Researcher: The target is a DUF3168 domain-containing protein from Desulfobulbaceae, possibly just one domain: MNELLEAVRKALSEGMPEIRDVFIATDEQVLPAGARLPCIGIKDGTIKTRKLTCGVTEKTLQLSIIAWSPQGKDAAQVTGDPTQPGVVQMIRDIEDVLDENMLSIVGMTYAGPVEEAESRLFINKQNKTIQQKIIIFEYERER

The starting nanobody, numbered sequentially rather than by an antibody scheme, is: QVQLVESGGGLVQPGRSLRLSCAASGYDISGRYSAWYRQAPGKQRELVASIGYAGGTKYADSVKGRFTISRDNGKNTVYLQMNSLKPEDTAVYYCNVKYKSYWGQGTQVTVSS

Structure prediction before any mutation:
Amino acid sequence: MNELLEAVRKALSEGMPEIRDVFIATDEQVLPAGARLPCIGIKDGTIKTRKLTCGVTEKTLQLSIIAWSPQGKDAAQVTGDPTQPGVVQMIRDIEDVLDENMLSIVGMTYAGPVEEAESRLFINKQNKTIQQKIIIFEYERER
Amino acid sequence: QVQLVESGGGLVQPGRSLRLSCAASGYDISGRYSAWYRQAPGKQRELVASIGYAGGTKYADSVKGRFTISRDNGKNTVYLQMNSLKPEDTAVYYCNVKYKSYWGQGTQVTVSS
Repeated sequence: MNELLEAVRKALSEGMPEIRDVFIATDEQVLPAGARLPCIGIKDGTIKTRKLTCGVTEKTLQLSIIAWSPQGKDAAQVTGDPTQPGVVQMIRDIEDVLDENMLSIVGMTYAGPVEEAESRLFINKQNKTIQQKIIIFEYERER
Repeated sequence: QVQLVESGGGLVQPGRSLRLSCAASGYDISGRYSAWYRQAPGKQRELVASIGYAGGTKYADSVKGRFTISRDNGKNTVYLQMNSLKPEDTAVYYCNVKYKSYWGQGTQVTVSS
């Protein structure tokens, strides 16, 4: 899991150069102090282990990728405005970076999105309204 | 099927300029990640420049101020303008679209007196 989290963090940081902060998150509901918007958090999810023949194991790893963006002029819109990307657009860009990307991890055989939650409003520590959207990615690895 | 065709490489003298082009087909580069990498003999492939969704760019320290990545969405083409070329810039240059997913065949750049 730690290798996967760091590989995903690196891929999103490099693949989305406009995003100032890409970090490992401990909680989907916590935006770290000092995080510069728009930003991306990566949180560990479930790990499912299955034994295969000849002592090989398969791991199915899920992780949450959390997009935060400031709320635009139209509070009902989550697509963003000309000055900043909305969380819906950020999730599309996250998918473009990560989908079918094995991240050069030995034994990685699958990478893809499995679930998107609806976008939500989130109030940060400075009492400002921030859009949030979460996508779940699944990775399959054989060891 | 995604295809990337690099062009514009060649042999040039130090201090001269080259412009590399990467024409994409089967993948729309508009508003998406594109990059140039290079690999010198006996070295690992390294990032030279990248351009992201909103046009944000990153450069290797060795090329900052000399190289510029850009794209023309109408031609579905990514460019690398290389100015003030040095012998250390000698390498095969590879186009990448969709973060480390699709690669061109490479174009040789040789900087020699």

Where does it sit?

Modeller: The site spans target helix residues, including A11, E14, G15, Q89, D93, D96 and V97, and loop residues, including P17, E18, D81 to P85 and N101. All structures and binding effects here are computed estimates, unconfirmed by experiment. Each trial edits the parent sequence, the best design so far.

Researcher: What does Y53→K/Y99→L do?

Modeller: Binder Y53, in CDR2, lies against target Q89 and D93, its backbone hydrogen-bonding to E18. Binder Y99, in CDR3, covers target A11, E14, G15 and V97, hydrogen-bonding to E14 and, through its backbone, N101. The pair ranks far worse, with no reliable pose. Losing either ring could be responsible.

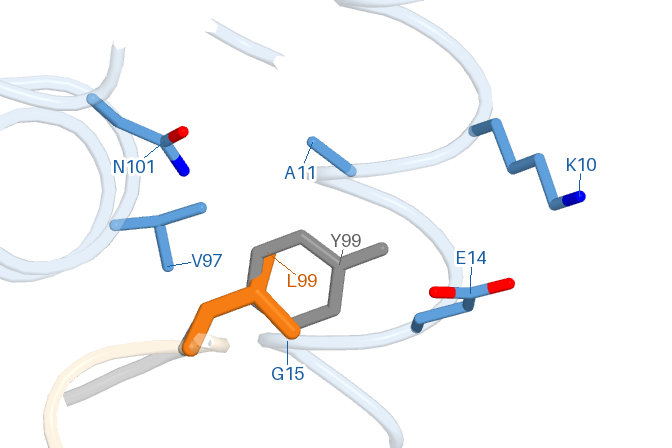
Y99→L near target A11, E14 and V97, with the old side chain gray, the new orange and target residues blue. Only one of the repeated predictions is pictured each time, with dashes for its possible hydrogen bonds; the description keeps to bonds found in a majority of the models.

Researcher: And S50→T/Y99→R?

Modeller: Binder S50, in CDR2, grazes target E14 and P17, while Y99 covers the helical patch. The calculation strongly disfavors this pair and leaves its placement uncertain. Arginine could pair with E14 but may suit nonpolar A11 and V97 poorly, though neither edit is isolated.

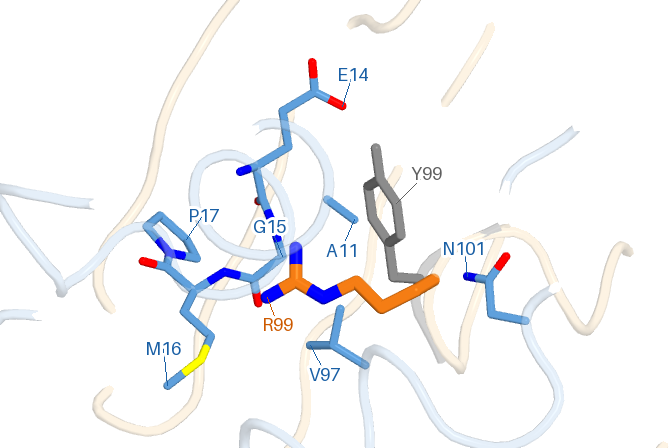
Y99→R laid onto the parent's pose, near target A11, E14 and V97.

Researcher: Y99→P alone?

Modeller: This replaces the ring spanning target A11, E14, G15 and V97, and is expected to reduce affinity sharply. No dependable pose emerges. Proline probably cannot cover that surface, and it constrains the loop.

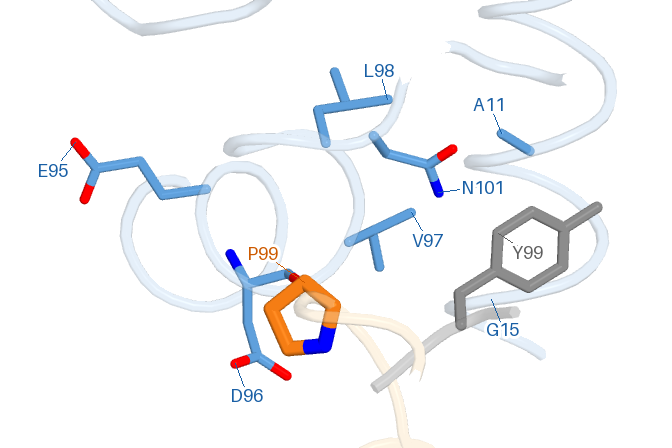
Y99→P laid onto the parent's pose, near target A11, G15 and V97.

Researcher: What about A54→H/K100→Y?

Modeller: Binder A54, in CDR2, touches target E18 and hydrogen-bonds to it through the backbone; binder K100, in CDR3, brushes E14. The variant ranks far worse, without a trustworthy pose. Either new ring might crowd the interface, or the lost positive charge might matter.

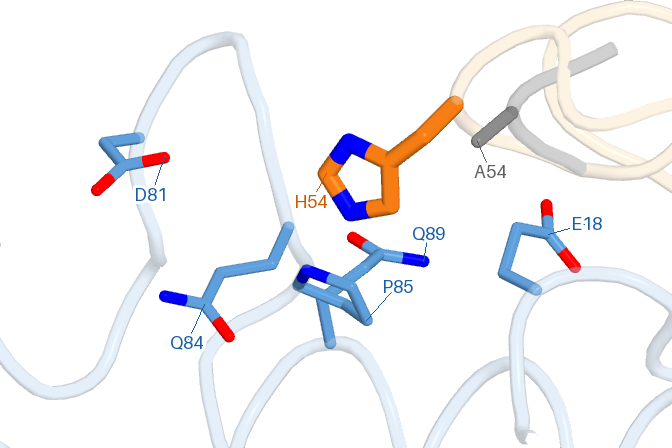
A54→H near target E18, Q84 and P85.

Researcher: Y53→L/K100→H?

Modeller: Binder Y53 rests on target Q89 and D93, and K100 hardly reaches E14. These edits rank worse, and the pose is unresolved. Leucine offers those polar neighbors no side-chain hydrogen bond, a possible cause, but histidine may contribute.

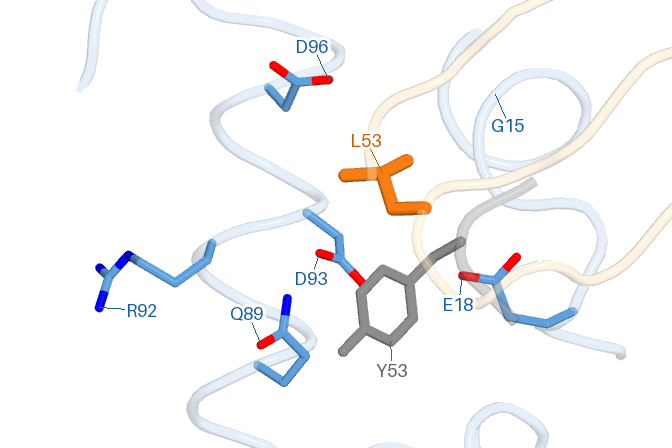
Y53→L near target E18, Q89 and D93.

Researcher: How does Y99→D fare?

Modeller: The binder's tyrosine both packs against and hydrogen-bonds to target E14. Aspartate is heavily disfavored by the calculation, with no settled pose. It likely covers too little and repels E14.

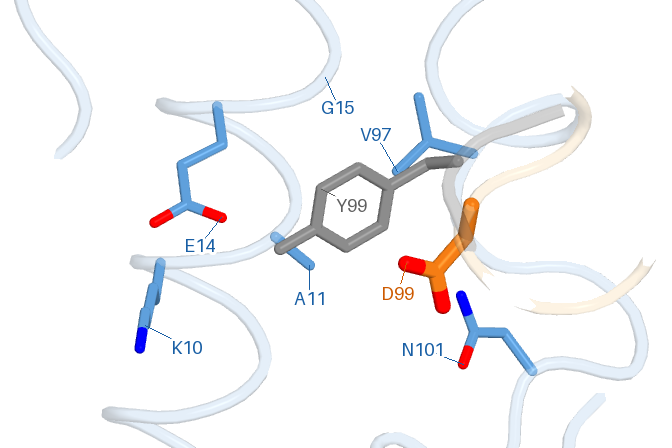
Y99→D laid onto the parent's pose, near target A11, E14 and V97.

Researcher: I51→E/G52→L?

Modeller: Both CDR2 residues skim target P17, and binder G52 also skims E18. Together the edits are expected to reduce affinity greatly, and no clear pose forms. Glutamate may disturb the nanobody's own packing, or leucine may lack room.

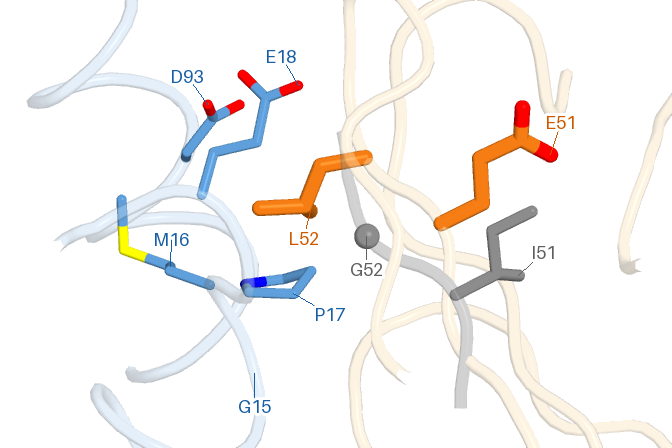
I51→E/G52→L near target P17 and E18.

Researcher: And Y27→R/Y99→W?

Modeller: Binder Y27, in CDR1, hydrogen-bonds to target D96, while Y99 lies over A11 and V97. This ranks far worse, with the placement in doubt. Tryptophan is aromatic but bulkier and lacks the hydroxyl; its effect cannot be separated from the arginine's.

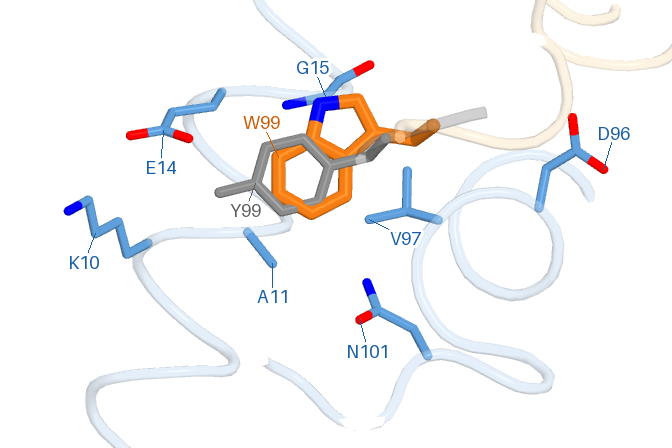
Y99→W near target A11, E14 and V97.

Researcher: What happens with Y33→F?

Modeller: Binder Y33, in CDR1, rests on target G15. The variant ranks about the same, so the parent sequence stays. Phenylalanine keeps that contact, although binder Y99 loses its backbone bond to target N101. The hydroxyl at 33 seems dispensable.

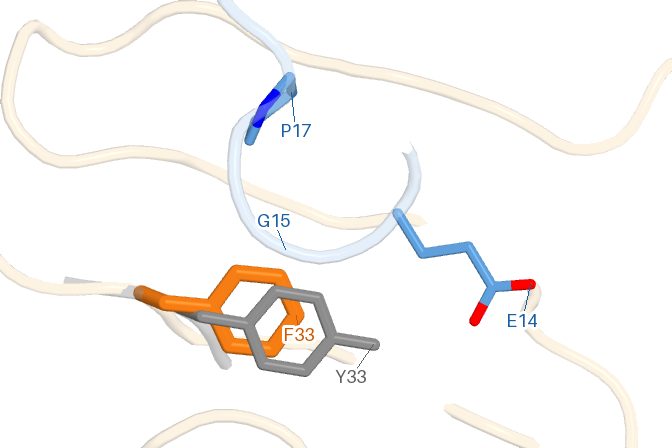
Y33→F near target E14, G15 and P17.

Researcher: G52→R?

Modeller: Binder G52 makes only light contact with target P17 and E18. The calculation strongly disfavors arginine and finds no convincing pose. Despite the acidic E18 nearby, there may be no space for a large side chain.

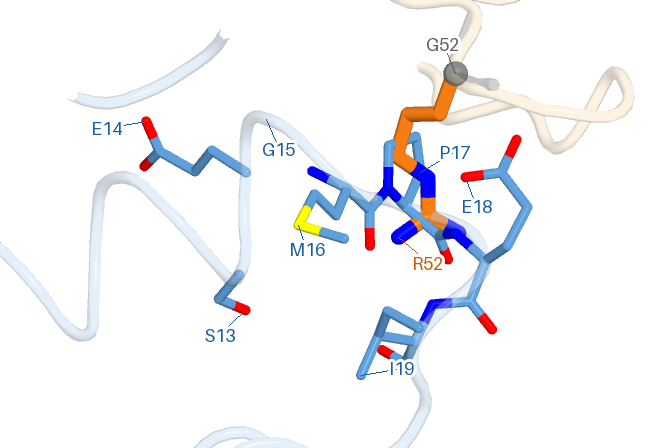
G52→R laid onto the parent's pose, near target P17 and E18.

Researcher: S50→P/A54→M?

Modeller: Binder S50 grazes target E14 and P17, and A54 sits against E18. The pair is expected to enhance affinity and becomes the parent sequence. Binder P50 packs against target P17, while M54 keeps the E18 contacts and reaches P82, Q84 and P85. Binder Y27 and R32 lose target D96, and K58 loses its bond to the S13 backbone. Added nonpolar packing against the target's prolines plausibly outweighs those losses, though neither edit can be credited alone.

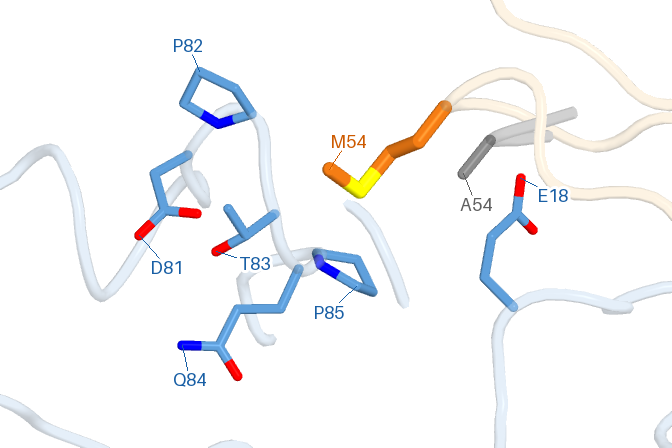
A54→M near target E18, P82, Q84 and P85.

Researcher: From there, Y33→K?

Modeller: The binder's ring lies on target G15. Lysine ranks far worse, with no credible pose. Since phenylalanine was tolerated, the surface exposed by glycine probably wants a flat ring over a flexible, charged chain.

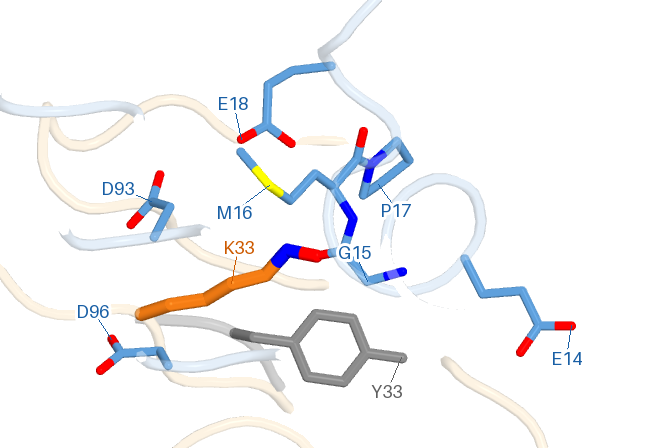
Y33→K near target G15 and P17.

Researcher: K58→R/Y99→N?

Modeller: Binder K58, in CDR2, leans on target P17; Y99 still covers its patch and bonds to E14. This is strongly disfavored by the calculation, leaving the pose undetermined. Earlier results point to the lost tyrosine, but arginine is not tested alone.

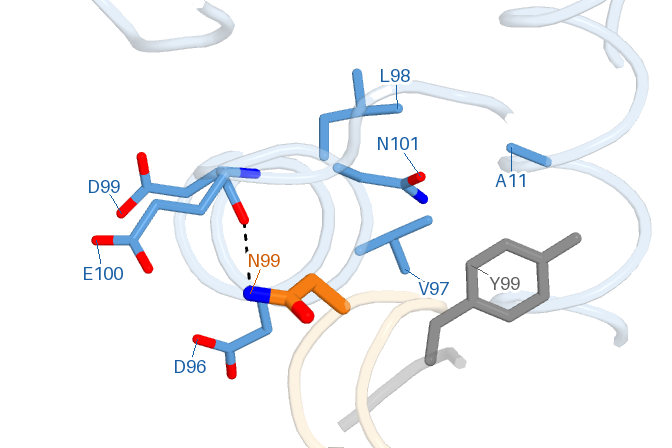
Y99→N near target A11, V97 and N101.

Researcher: And Y99→V?

Modeller: It replaces the same ring over target A11, E14, G15 and V97. A large reduction in affinity is expected, and no firm pose appears. Being nonpolar is apparently insufficient without tyrosine's reach and hydroxyl.

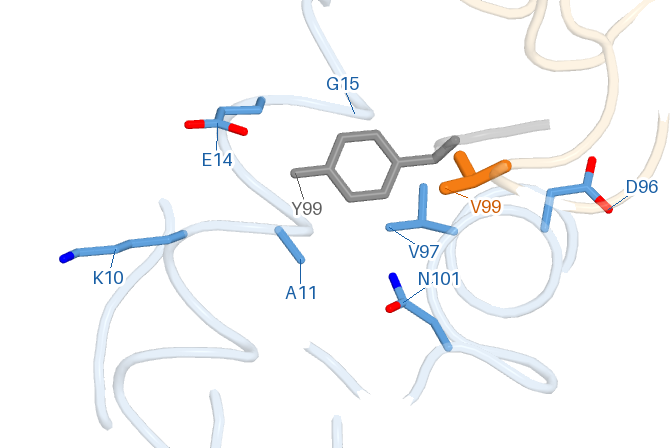
Y99→V near target A11, E14 and V97.

Researcher: What of Y53→N/M54→T?

Modeller: Binder Y53 now touches target D93, M54 touches E18, P82, Q84 and P85, and both backbones bond to E18. The ranking is essentially unchanged, and the parent sequence stands. Both backbone bonds persist; N53 hydrogen-bonds to target D93, and T54 to E18 and the P82 backbone. Binder G55 loses its bond to target E18, and K98 its bond to the D96 backbone. The polar gains may simply offset the lost bonds and packing.

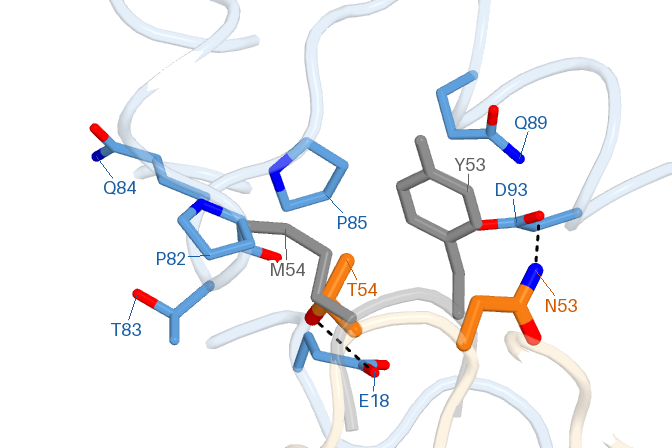
Y53→N/M54→T near target E18, P82 and D93.

Researcher: P50→R?

Modeller: Binder P50 sits against target P17. Arginine ranks far worse and cannot be placed with confidence. A long, charged side chain probably overfills this close contact.

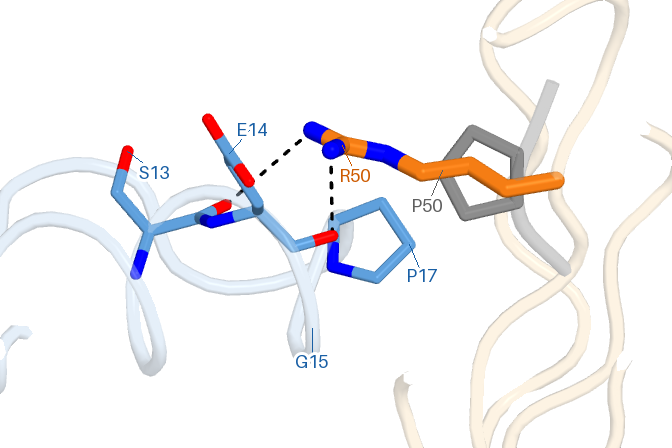
P50→R near target E14 and P17.

Researcher: G52→L by itself?

Modeller: Binder G52 still just brushes target P17 and E18. Leucine is expected to reduce affinity steeply, again without a reliable pose. With both a charged and a nonpolar replacement disfavored, glycine's small size or backbone freedom likely matters.

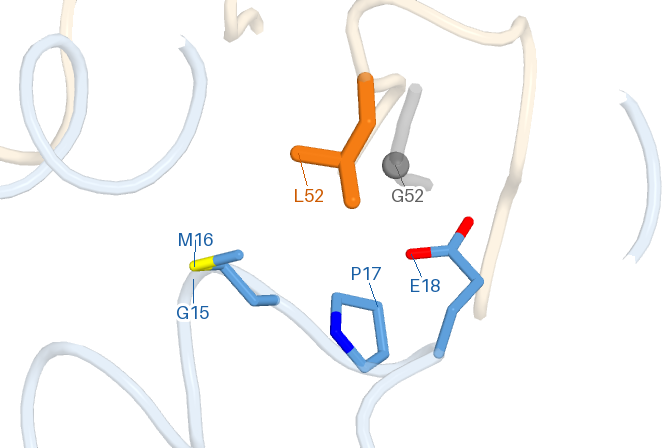
G52→L near target P17 and E18.

Researcher: And Y53→R?

Modeller: Binder Y53 packs against target D93, its backbone bonded to E18. The calculation favors this edit, and it is carried forward. R53 keeps the backbone bond, lies against target Q89 and forms a salt bridge with D93. Binder K58 gains a bond to the target's I19 backbone, while K98 loses its bond to the D96 backbone. Charge pairing is the likely benefit. The earlier lysine came with Y99→L, so it says little about charge here.

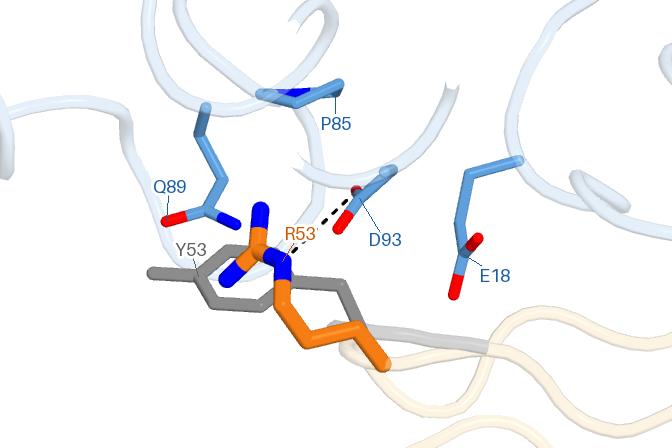
Y53→R near target E18, Q89 and D93.

Researcher: Which design is best overall?

Modeller: The one carrying S50→P/Y53→R/A54→M, which ranks far better than the start, with a moderately confident predicted interface: QVQLVESGGGLVQPGRSLRLSCAASGYDISGRYSAWYRQAPGKQRELVAPIGRMGGTKYADSVKGRFTISRDNGKNTVYLQMNSLKPEDTAVYYCNVKYKSYWGQGTQVTVSS

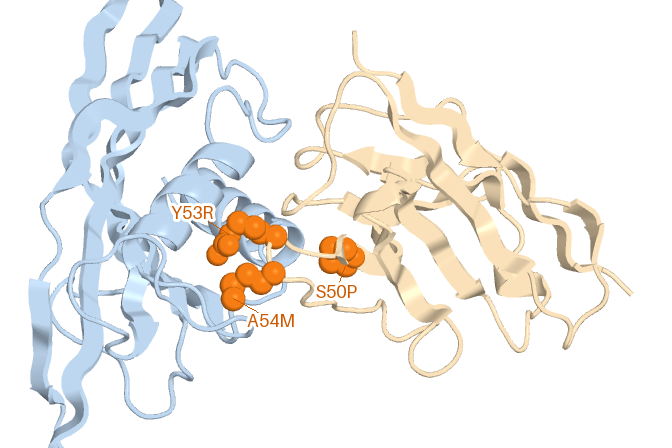
The final complex, target pale blue and binder pale orange, with side chains that differ from the start as orange spheres.

Researcher: What does this target want from a binder?

Modeller: The predictions favor tyrosine at binder 99, covering target A11, E14, G15 and V97, and an aromatic ring at 33, over G15. They favor a CDR2 whose backbone, from 53 to 56, hydrogen-bonds to target E18, with glycine at 52 and arginine at 53 to pair with D93. Proline at 50 and methionine at 54 are favored together, packing against target P17 and the P82 to P85 loop, though threonine at 54 ranks comparably when paired with asparagine at 53.

They argue against replacing binder Y99, adding bulk at 52, or putting long, charged side chains at 33 or 50. On this acidic site, positive charge appears useful where it has both room and a partner.